# Shaping a minibinder against a DUF7079 family protein

The target was a DUF7079 family protein from Pseudomonadaceae, and the starting design was a minibinder of 65 residues. Every structure and binding outcome described here came from computation, not from experiment.

Target sequence: MDQDHAKIRLVLSQVFVDTEIDYRSIAAQLGTADCRLLKEIFFEEVAPVCYPNLRAPVPPVWTIFDAQWLQAEIANRLARRRRSACAAIKDKILSSYLRLAFSEEWRRLEAELGHGYEK

Starting design: SSEEFSAFASFAMEMFAYVRRRMRREGDDSLENFRRLAREYDGGQYDLDDDILDDLFEAMQWFYN

A model of the two together, with the target as the first chain:
Amino acid sequence: MDQDHAKIRLVLSQVFVDTEIDYRSIAAQLGTADCRLLKEIFFEEVAPVCYPNLRAPVPPVWTIFDAQWLQAEIANRLARRRRSACAAIKDKILSSYLRLAFSEEWRRLEAELGHGYEK
Amino acid sequence: SSEEFSAFASFAMEMFAYVRRRMRREGDDSLENFRRLAREYDGGQYDLDDDILDDLFEAMQWFYN
Repeated sequence: MDQDHAKIRLVLSQVFVDTEIDYRSIAAQLGTADCRLLKEIFFEEVAPVCYPNLRAPVPPVWTIFDAQWLQAEIANRLARRRRSACAAIKDKILSSYLRLAFSEEWRRLEAELGHGYEK
Repeated sequence: SSEEFSAFASFAMEMFAYVRRRMRREGDDSLENFRRLAREYDGGQYDLDDDILDDLFEAMQWFYN
């Protein structure tokens, strides 16, 4: 695992904690990373694993994601996509839903990265 | 939210069937034709933008291939 990629995943997961989200701080931790790459990691890797934290009907909800847990869960999901066409299709549909459901959160983060990179 | 994703997934599968039939009848399997037909089917229910439509097009292609 590329250490920069793992760091990006963990930083982006902060969007899904049950606290007020400091988008400027998150953007600062991402540095000069390519915005298009960040968007793909956000919607295709991090959001699928982390969004259930914001949809939990009752506590406990996490205020910080464990780094090792996050990497393992993403790796397991990616491995399932590679070995099952059904899982890959389901995950692509899920990614589409997440782009819809979390478009505002992404927009707020993107604004702090200093550019309007919407196509 | 489990219910929200399930509703979206059902919509997507129904939309795939409609759009694929139309694309085949028209002889136009392009991404642009998919976008047009998907928006027509949606009727503004989900306000599907191009990023979402591109993901859905890929999913449809995987499902039927």

The design sat against a helical part of the target. From the binder's first helix, Phe5 and Phe8 covered a largely hydrophobic patch that included the target's Ile93, Leu94 and Tyr97. From its third helix, Ile52 lay against the target's Ser96, Arg99 and Leu100, and Leu56 against Ser96. The binder's Asp51, Asp55 and Glu58 formed salt bridges with the target's Lys39, Lys92 and Arg99, while its Trp62 and Phe63 rested on the target's Ile89.

Each variant was made from the best design so far, called the parent sequence, and compared with it. Every swap was in the binder.

## 1. p.Phe16Tyr

The predicted interaction between the target and the p.Phe16Tyr variant suffered badly. Phe16, in the first helix, had only grazed the target's Ile93, and with tyrosine the model could not place the binder reliably. The added hydroxyl may have been hard to accommodate in nonpolar surroundings, but so faint a contact hardly explained the size of the loss. Phenylalanine stayed.

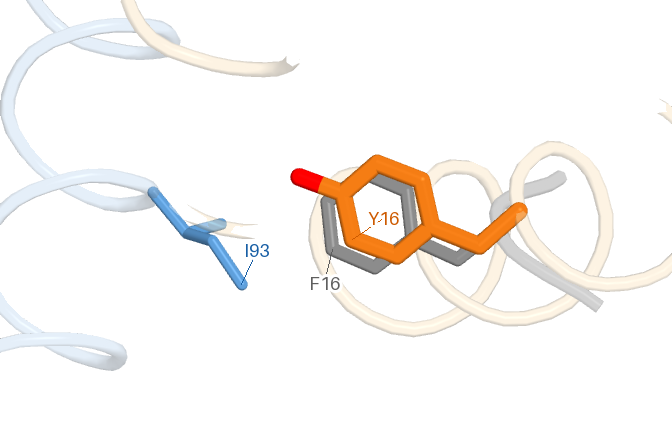
The p.Phe16Tyr swap beside the target's Ile93, with the old side chain in gray, the new one in orange and target residues in blue. Each close-up shows one of several predicted models, with close polar atoms joined by dashes; the description keeps to bonds found in a majority of the models.

## 2. p.Asp55Val

According to the model, p.Asp55Val likely enhanced binding. Asp55, in the third helix, had formed salt bridges with the target's Lys92 and Arg99, but it also sat near the target's Glu44, another negative charge. Valine gave up the bridges and nestled against Lys92, Ser96 and Arg99, while the binder's Ala59 lost contact with Lys92.

Lysine and arginine have long carbon stems that can support a nonpolar neighbor. That packing, along with relief from repulsion, probably outweighed the lost charge pairs. This variant became the parent sequence.

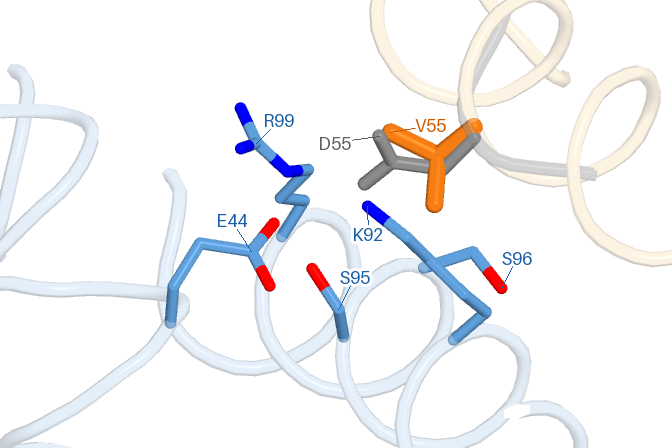
The p.Asp55Val swap among the target's Glu44, Lys92, Ser95, Ser96 and Arg99.

## 3. p.Trp62Ile

The complex bearing p.Trp62Ile was predicted to be tighter than that of the parent sequence. In the loop after the third helix, tryptophan and isoleucine both leaned on the target's Ile89, and the swap brought the binder's Ala59 back against the target's Lys92. The smaller side chain may have kept the hydrophobic contact while letting the helix settle closer. It was carried forward.

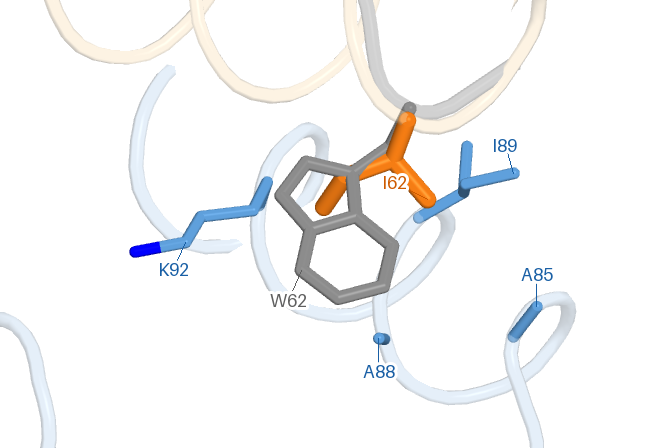
The p.Trp62Ile swap near the target's Ala85, Ala88, Ile89 and Lys92.

## 4. p.Phe16Leu

The p.Phe16Leu variant was expected to associate with the target about as readily as the parent sequence. Leucine skimmed the target's Ile93 just as phenylalanine had, and the binder's Met13 gained contact with that residue. Given the tyrosine result, position 16 seemed to need nonpolar character more than a ring. The swap was not kept.

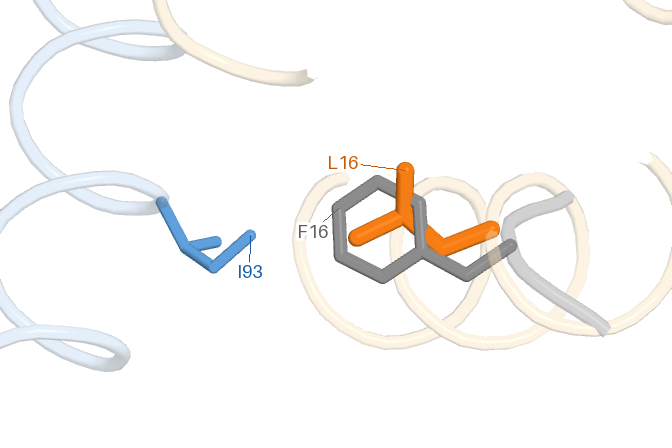
The p.Phe16Leu swap next to the target's Ile93.

## 5. p.Glu3Tyr

The modelled interaction benefited from p.Glu3Tyr. Glu3, in the loop before the first helix, had made no lasting contact with the target. Tyrosine lay against the target's Leu100 and formed a backbone hydrogen bond to its Tyr97, while the binder's Phe16 settled onto the target's Ile93. An aromatic ring suits a leucine surface better than a carboxylate does, so the swap plausibly extended the hydrophobic interface. It joined the parent sequence.

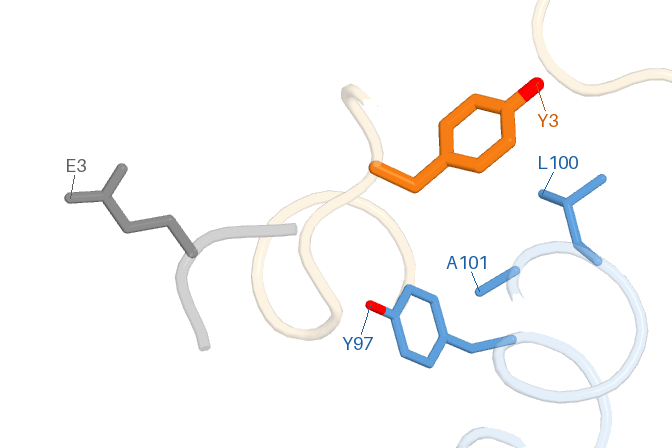
The p.Glu3Tyr swap near the target's Tyr97, Leu100 and Ala101, with the old binder overlaid on the new pose.

## 6. p.Val55Trp

From what the model said, p.Val55Trp likely diminished binding severely. Valine had fitted against the target's Lys92 and Arg99, whereas the tryptophan variant yielded no trustworthy binding arrangement. Aspartate and valine are both compact, and the large indole ring probably could not fit in the same space. Valine was retained.

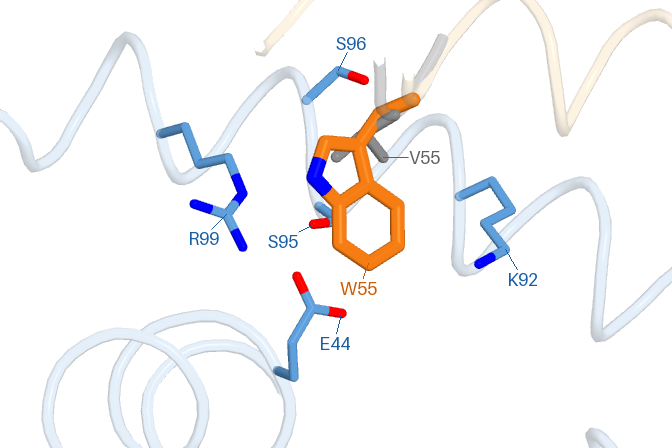
The p.Val55Trp swap among the target's Glu44, Lys92, Ser95, Ser96 and Arg99.

## 7. p.Tyr41Phe

With p.Tyr41Phe, the predicted complex was about as tight as before. Neither side chain at this position in the second helix made steady contact with the target, so the missing hydroxyl cost no interface bond. The binder's Tyr3 gained some packing against the target's Tyr97, to no evident benefit. The parent sequence stood.

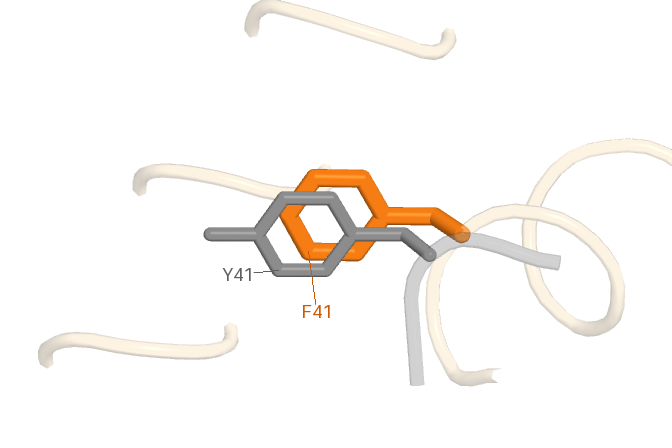
The p.Tyr41Phe swap, with no target residue near enough to be drawn.

## 8. p.Phe5Tyr, p.Asp49Thr, p.Val55Asn and p.Phe63Lys

The variant combining p.Phe5Tyr, p.Asp49Thr, p.Val55Asn and p.Phe63Lys was predicted to associate more readily than the parent sequence. Tyr5 kept phenylalanine's contacts with the target's Leu94 and Tyr97 but lost those with Lys90 and Ile93. Loop position 49 stayed clear of the target, and Lys63 rested on the target's Ile89 as phenylalanine had.

Asn55 traded valine's packing against the target's Lys92 and Arg99 for a hydrogen bond to Ser95. Asparagine offers polar groups without the negative charge that had put aspartate at odds with the target's Glu44. Nearby, the binder's Asp51 gained a salt bridge with the target's Arg99, and its Ile52 lost contact with Ser96. No single swap could be credited, and all four were carried forward.

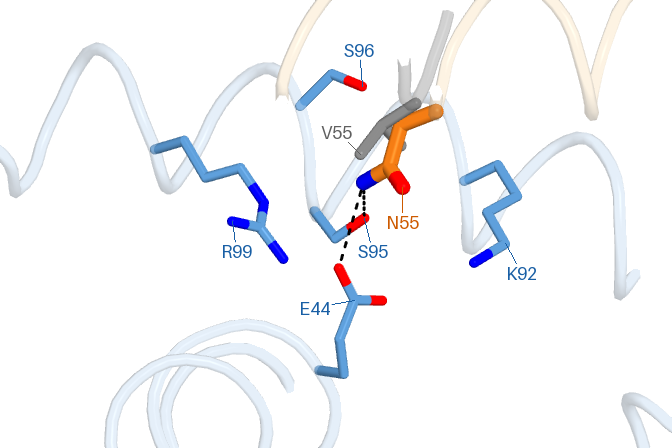
The p.Val55Asn swap among the target's Glu44, Lys92, Ser95, Ser96 and Arg99.

## 9. p.Ser6Gly

The predicted interaction was essentially unaffected by p.Ser6Gly. Position 6, in the first helix, had no steady hold on the target with either residue. Glycine can destabilize a helix, but no such cost showed in this comparison. Serine remained.

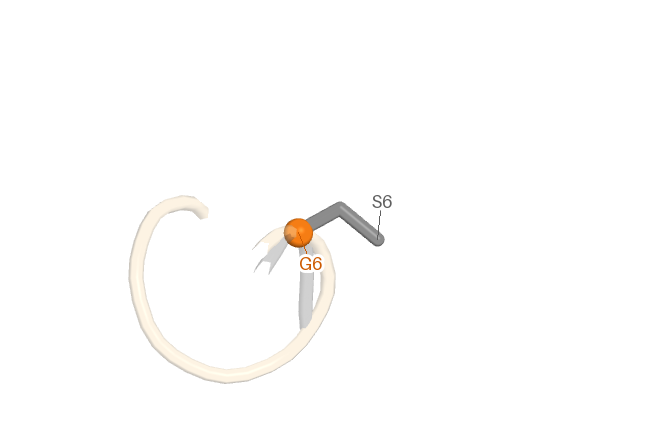
The p.Ser6Gly swap, with no target residue within drawing range.

## 10. p.Ala59Gly

The model suggested that p.Ala59Gly enhanced binding. Ala59, in the third helix, had pressed against the target's Lys92, whereas glycine only brushed Lys92 and Ile89. Elsewhere in the binder, Asn55 gained contact with the target's Arg99 and Ile62 with its Ala88, although Lys63 left Ile89. Removing a methyl group may have let the helix seat itself better, helping the residues on either side. This variant became the parent sequence.

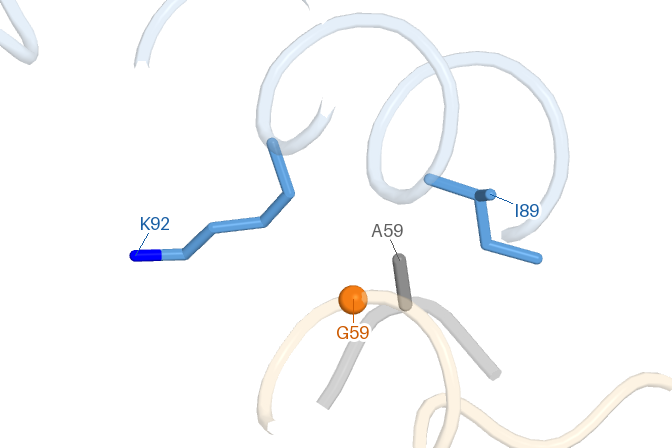
The p.Ala59Gly swap beside the target's Ile89 and Lys92.

## 11. p.Leu56Val

The complex bearing p.Leu56Val was predicted to be much looser. Leu56, in the third helix, had rested on the target's Ser96, which the shorter valine scarcely reached. The binder's Ala12 also lost the target's Ile93, and new contacts from its Glu4 to Tyr97 and its Lys63 to Ile89 did not compensate. Valine may have left a gap in the packing, and its branching near the backbone suits helices less well. Leucine stayed.

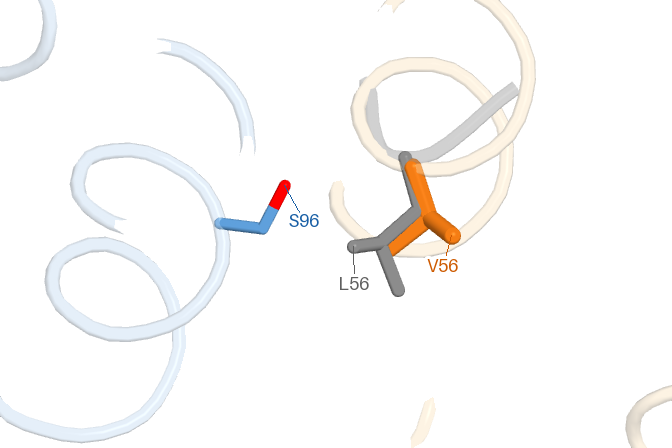
The p.Leu56Val swap next to the target's Ser96.

## 12. p.Phe8Leu

The p.Phe8Leu variant was expected to associate far less readily than the parent sequence. From the first helix, Phe8 had spanned the target's Ile93, Ser96, Tyr97 and Leu100, but leucine reached only Tyr97 and Leu100. The binder's Asn55 also slipped off the target's Arg99, while its Lys63 regained Ile89. Unlike position 16, this central site seemed to need the breadth of a ring. The swap was dropped.

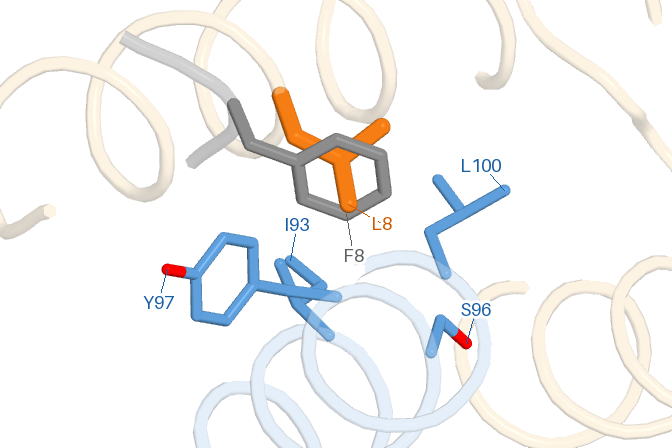
The p.Phe8Leu swap among the target's Ile93, Ser96, Tyr97 and Leu100.

## 13. p.Met13Gln

The computed interaction changed little with p.Met13Gln. Met13, in the first helix, had lain against the target's Ile93, and the more polar glutamine made only a glancing contact. The binder's Phe8, Ala12 and Phe16 also covered Ile93, which may explain why methionine was dispensable. The parent sequence was unchanged.

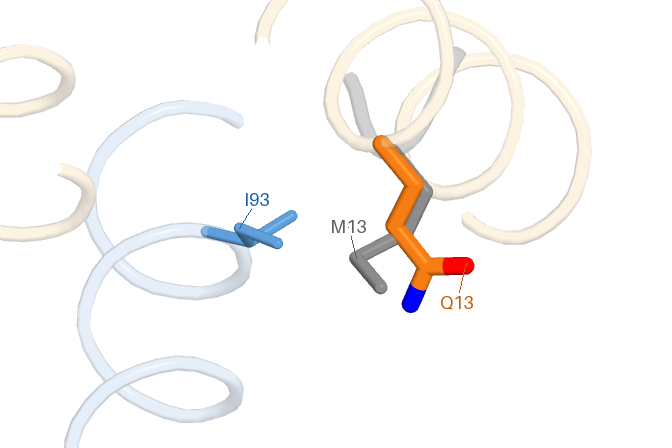
The p.Met13Gln swap beside the target's Ile93.

## 14. p.Glu4Ser

By the model's account, p.Glu4Ser likely had no real effect on binding. In the starting design, this loop glutamate had hydrogen-bonded to the target's Tyr97, but in the parent sequence it merely grazed it. Serine did the same, so there seemed little to lose or gain. Glutamate was kept.

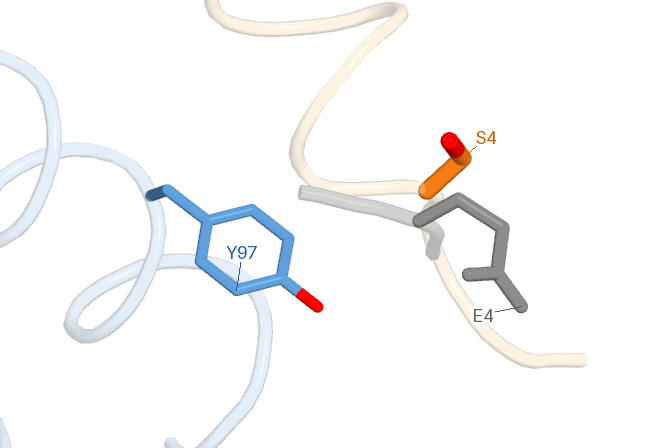
The p.Glu4Ser swap near the target's Tyr97.

## 15. p.Lys63Arg

The complex with p.Lys63Arg was predicted to be much like that of the parent sequence. In the binder's closing loop, both side chains made only fleeting contact with the target's Ala85. The swap preserved the positive charge, and arginine found no new partner. Lysine remained.

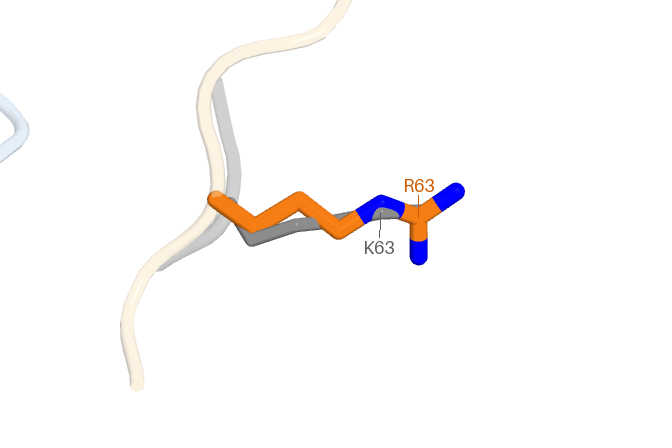
The p.Lys63Arg swap, with no target residue close enough to be shown.

## 16. p.Ile52Gln

The p.Ile52Gln variant was predicted to associate much less readily. Ile52, in the third helix, had sat against the target's Arg99 and Leu100. Glutamine still touched Leu100 and hydrogen-bonded to its backbone, but the binder shifted on the target.

The binder's Asn55 gained hydrogen bonds to the target's Lys39 and Arg99, while its Phe8, Ala12 and Phe16 all came away from the target's Ile93. The new polar bonds apparently could not repay that loss of hydrophobic packing. Isoleucine stayed.

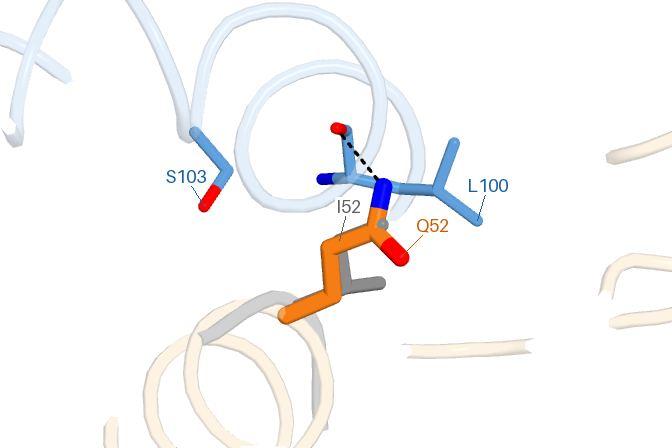
The p.Ile52Gln swap near the target's Leu100 and Ser103, with the old binder overlaid on the new pose.

## 17. p.Ser1Asn, p.Tyr5His, p.Asp51Gln and p.Ile52Val

The predicted interaction suffered when p.Ser1Asn, p.Tyr5His, p.Asp51Gln and p.Ile52Val were combined. Asn1 lost serine's contact with the target's Ala101, while His5 kept tyrosine's contacts with Leu94 and Tyr97. Gln51 replaced salt bridges to the target's Lys39 and Arg99 with a hydrogen bond and packing at Arg99. Val52 still reached the target's Leu100 but no longer Arg99.

The binder's Glu4 and Lys63 gained contacts with the target's Tyr97 and Ile89, respectively. Lost charge pairing and thinner packing were both plausible causes of the decline, but their effects could not be separated. None of these swaps was kept.

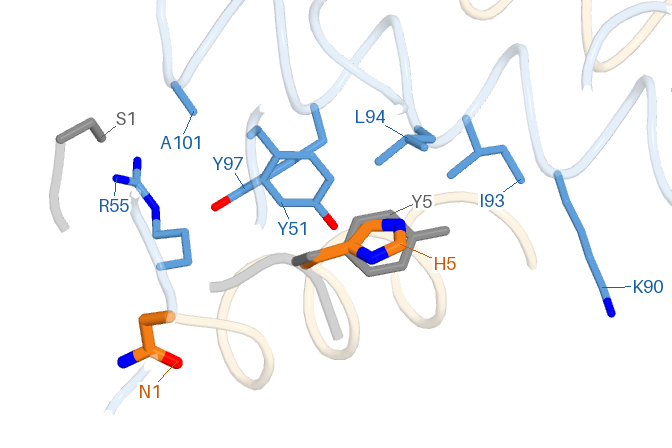
The p.Tyr5His and p.Ser1Asn swaps, with target residues including Lys90, Ile93, Leu94, Tyr97 and Ala101.

## The final design

The best design overall was variant 10. Relative to the start, it carried p.Glu3Tyr, p.Phe5Tyr, p.Asp49Thr, p.Asp55Asn, p.Ala59Gly, p.Trp62Ile and p.Phe63Lys. Its predicted binding was far better, and its interface was modelled with confidence.

Final sequence: SSYEYSAFASFAMEMFAYVRRRMRREGDDSLENFRRLAREYDGGQYDLTDDILDNLFEGMQIKYN

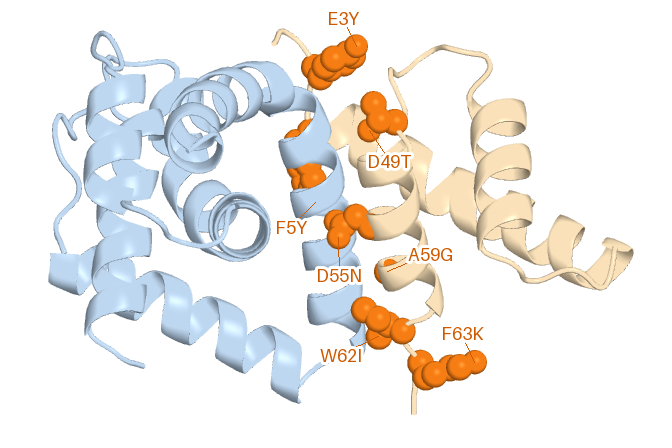
The whole final complex, with the target in pale blue, the binder in pale orange and the side chains that differ from the start as orange spheres.

## What this target wants from a binder

The predictions favored broad hydrophobic coverage of the target's Ile93, Leu94, Tyr97 and Leu100. On the binder, that meant phenylalanine at position 8, flanked by aromatic rings at 3 and 5, with a nonpolar residue at 16. Isoleucine at 52 and leucine at 56 continued the packing across the target's Arg99, Leu100 and Ser96.

Around the target's Lys92, compact side chains were favored. Binder position 55 suited a small, uncharged residue, and in the final model its asparagine hydrogen-bonded to the target's Lys92, Ser95 and Ser96. Glycine at 59 and isoleucine at 62 suited the stretch toward the target's Ala88 and Ile89. The binder's acidic Asp51 and Glu58 paired with the target's Lys39, Arg99 and Lys92, although neither was tested alone.

The predictions argued against shrinking binder positions 8 or 56, adding a hydroxyl to the ring at 16, putting glutamine at 52, or giving position 55 great bulk or a negative charge. Positions 4, 6, 13, 41 and 63 tolerated the single swaps tried there, making them the likelier places to vary without disturbing the modelled interface.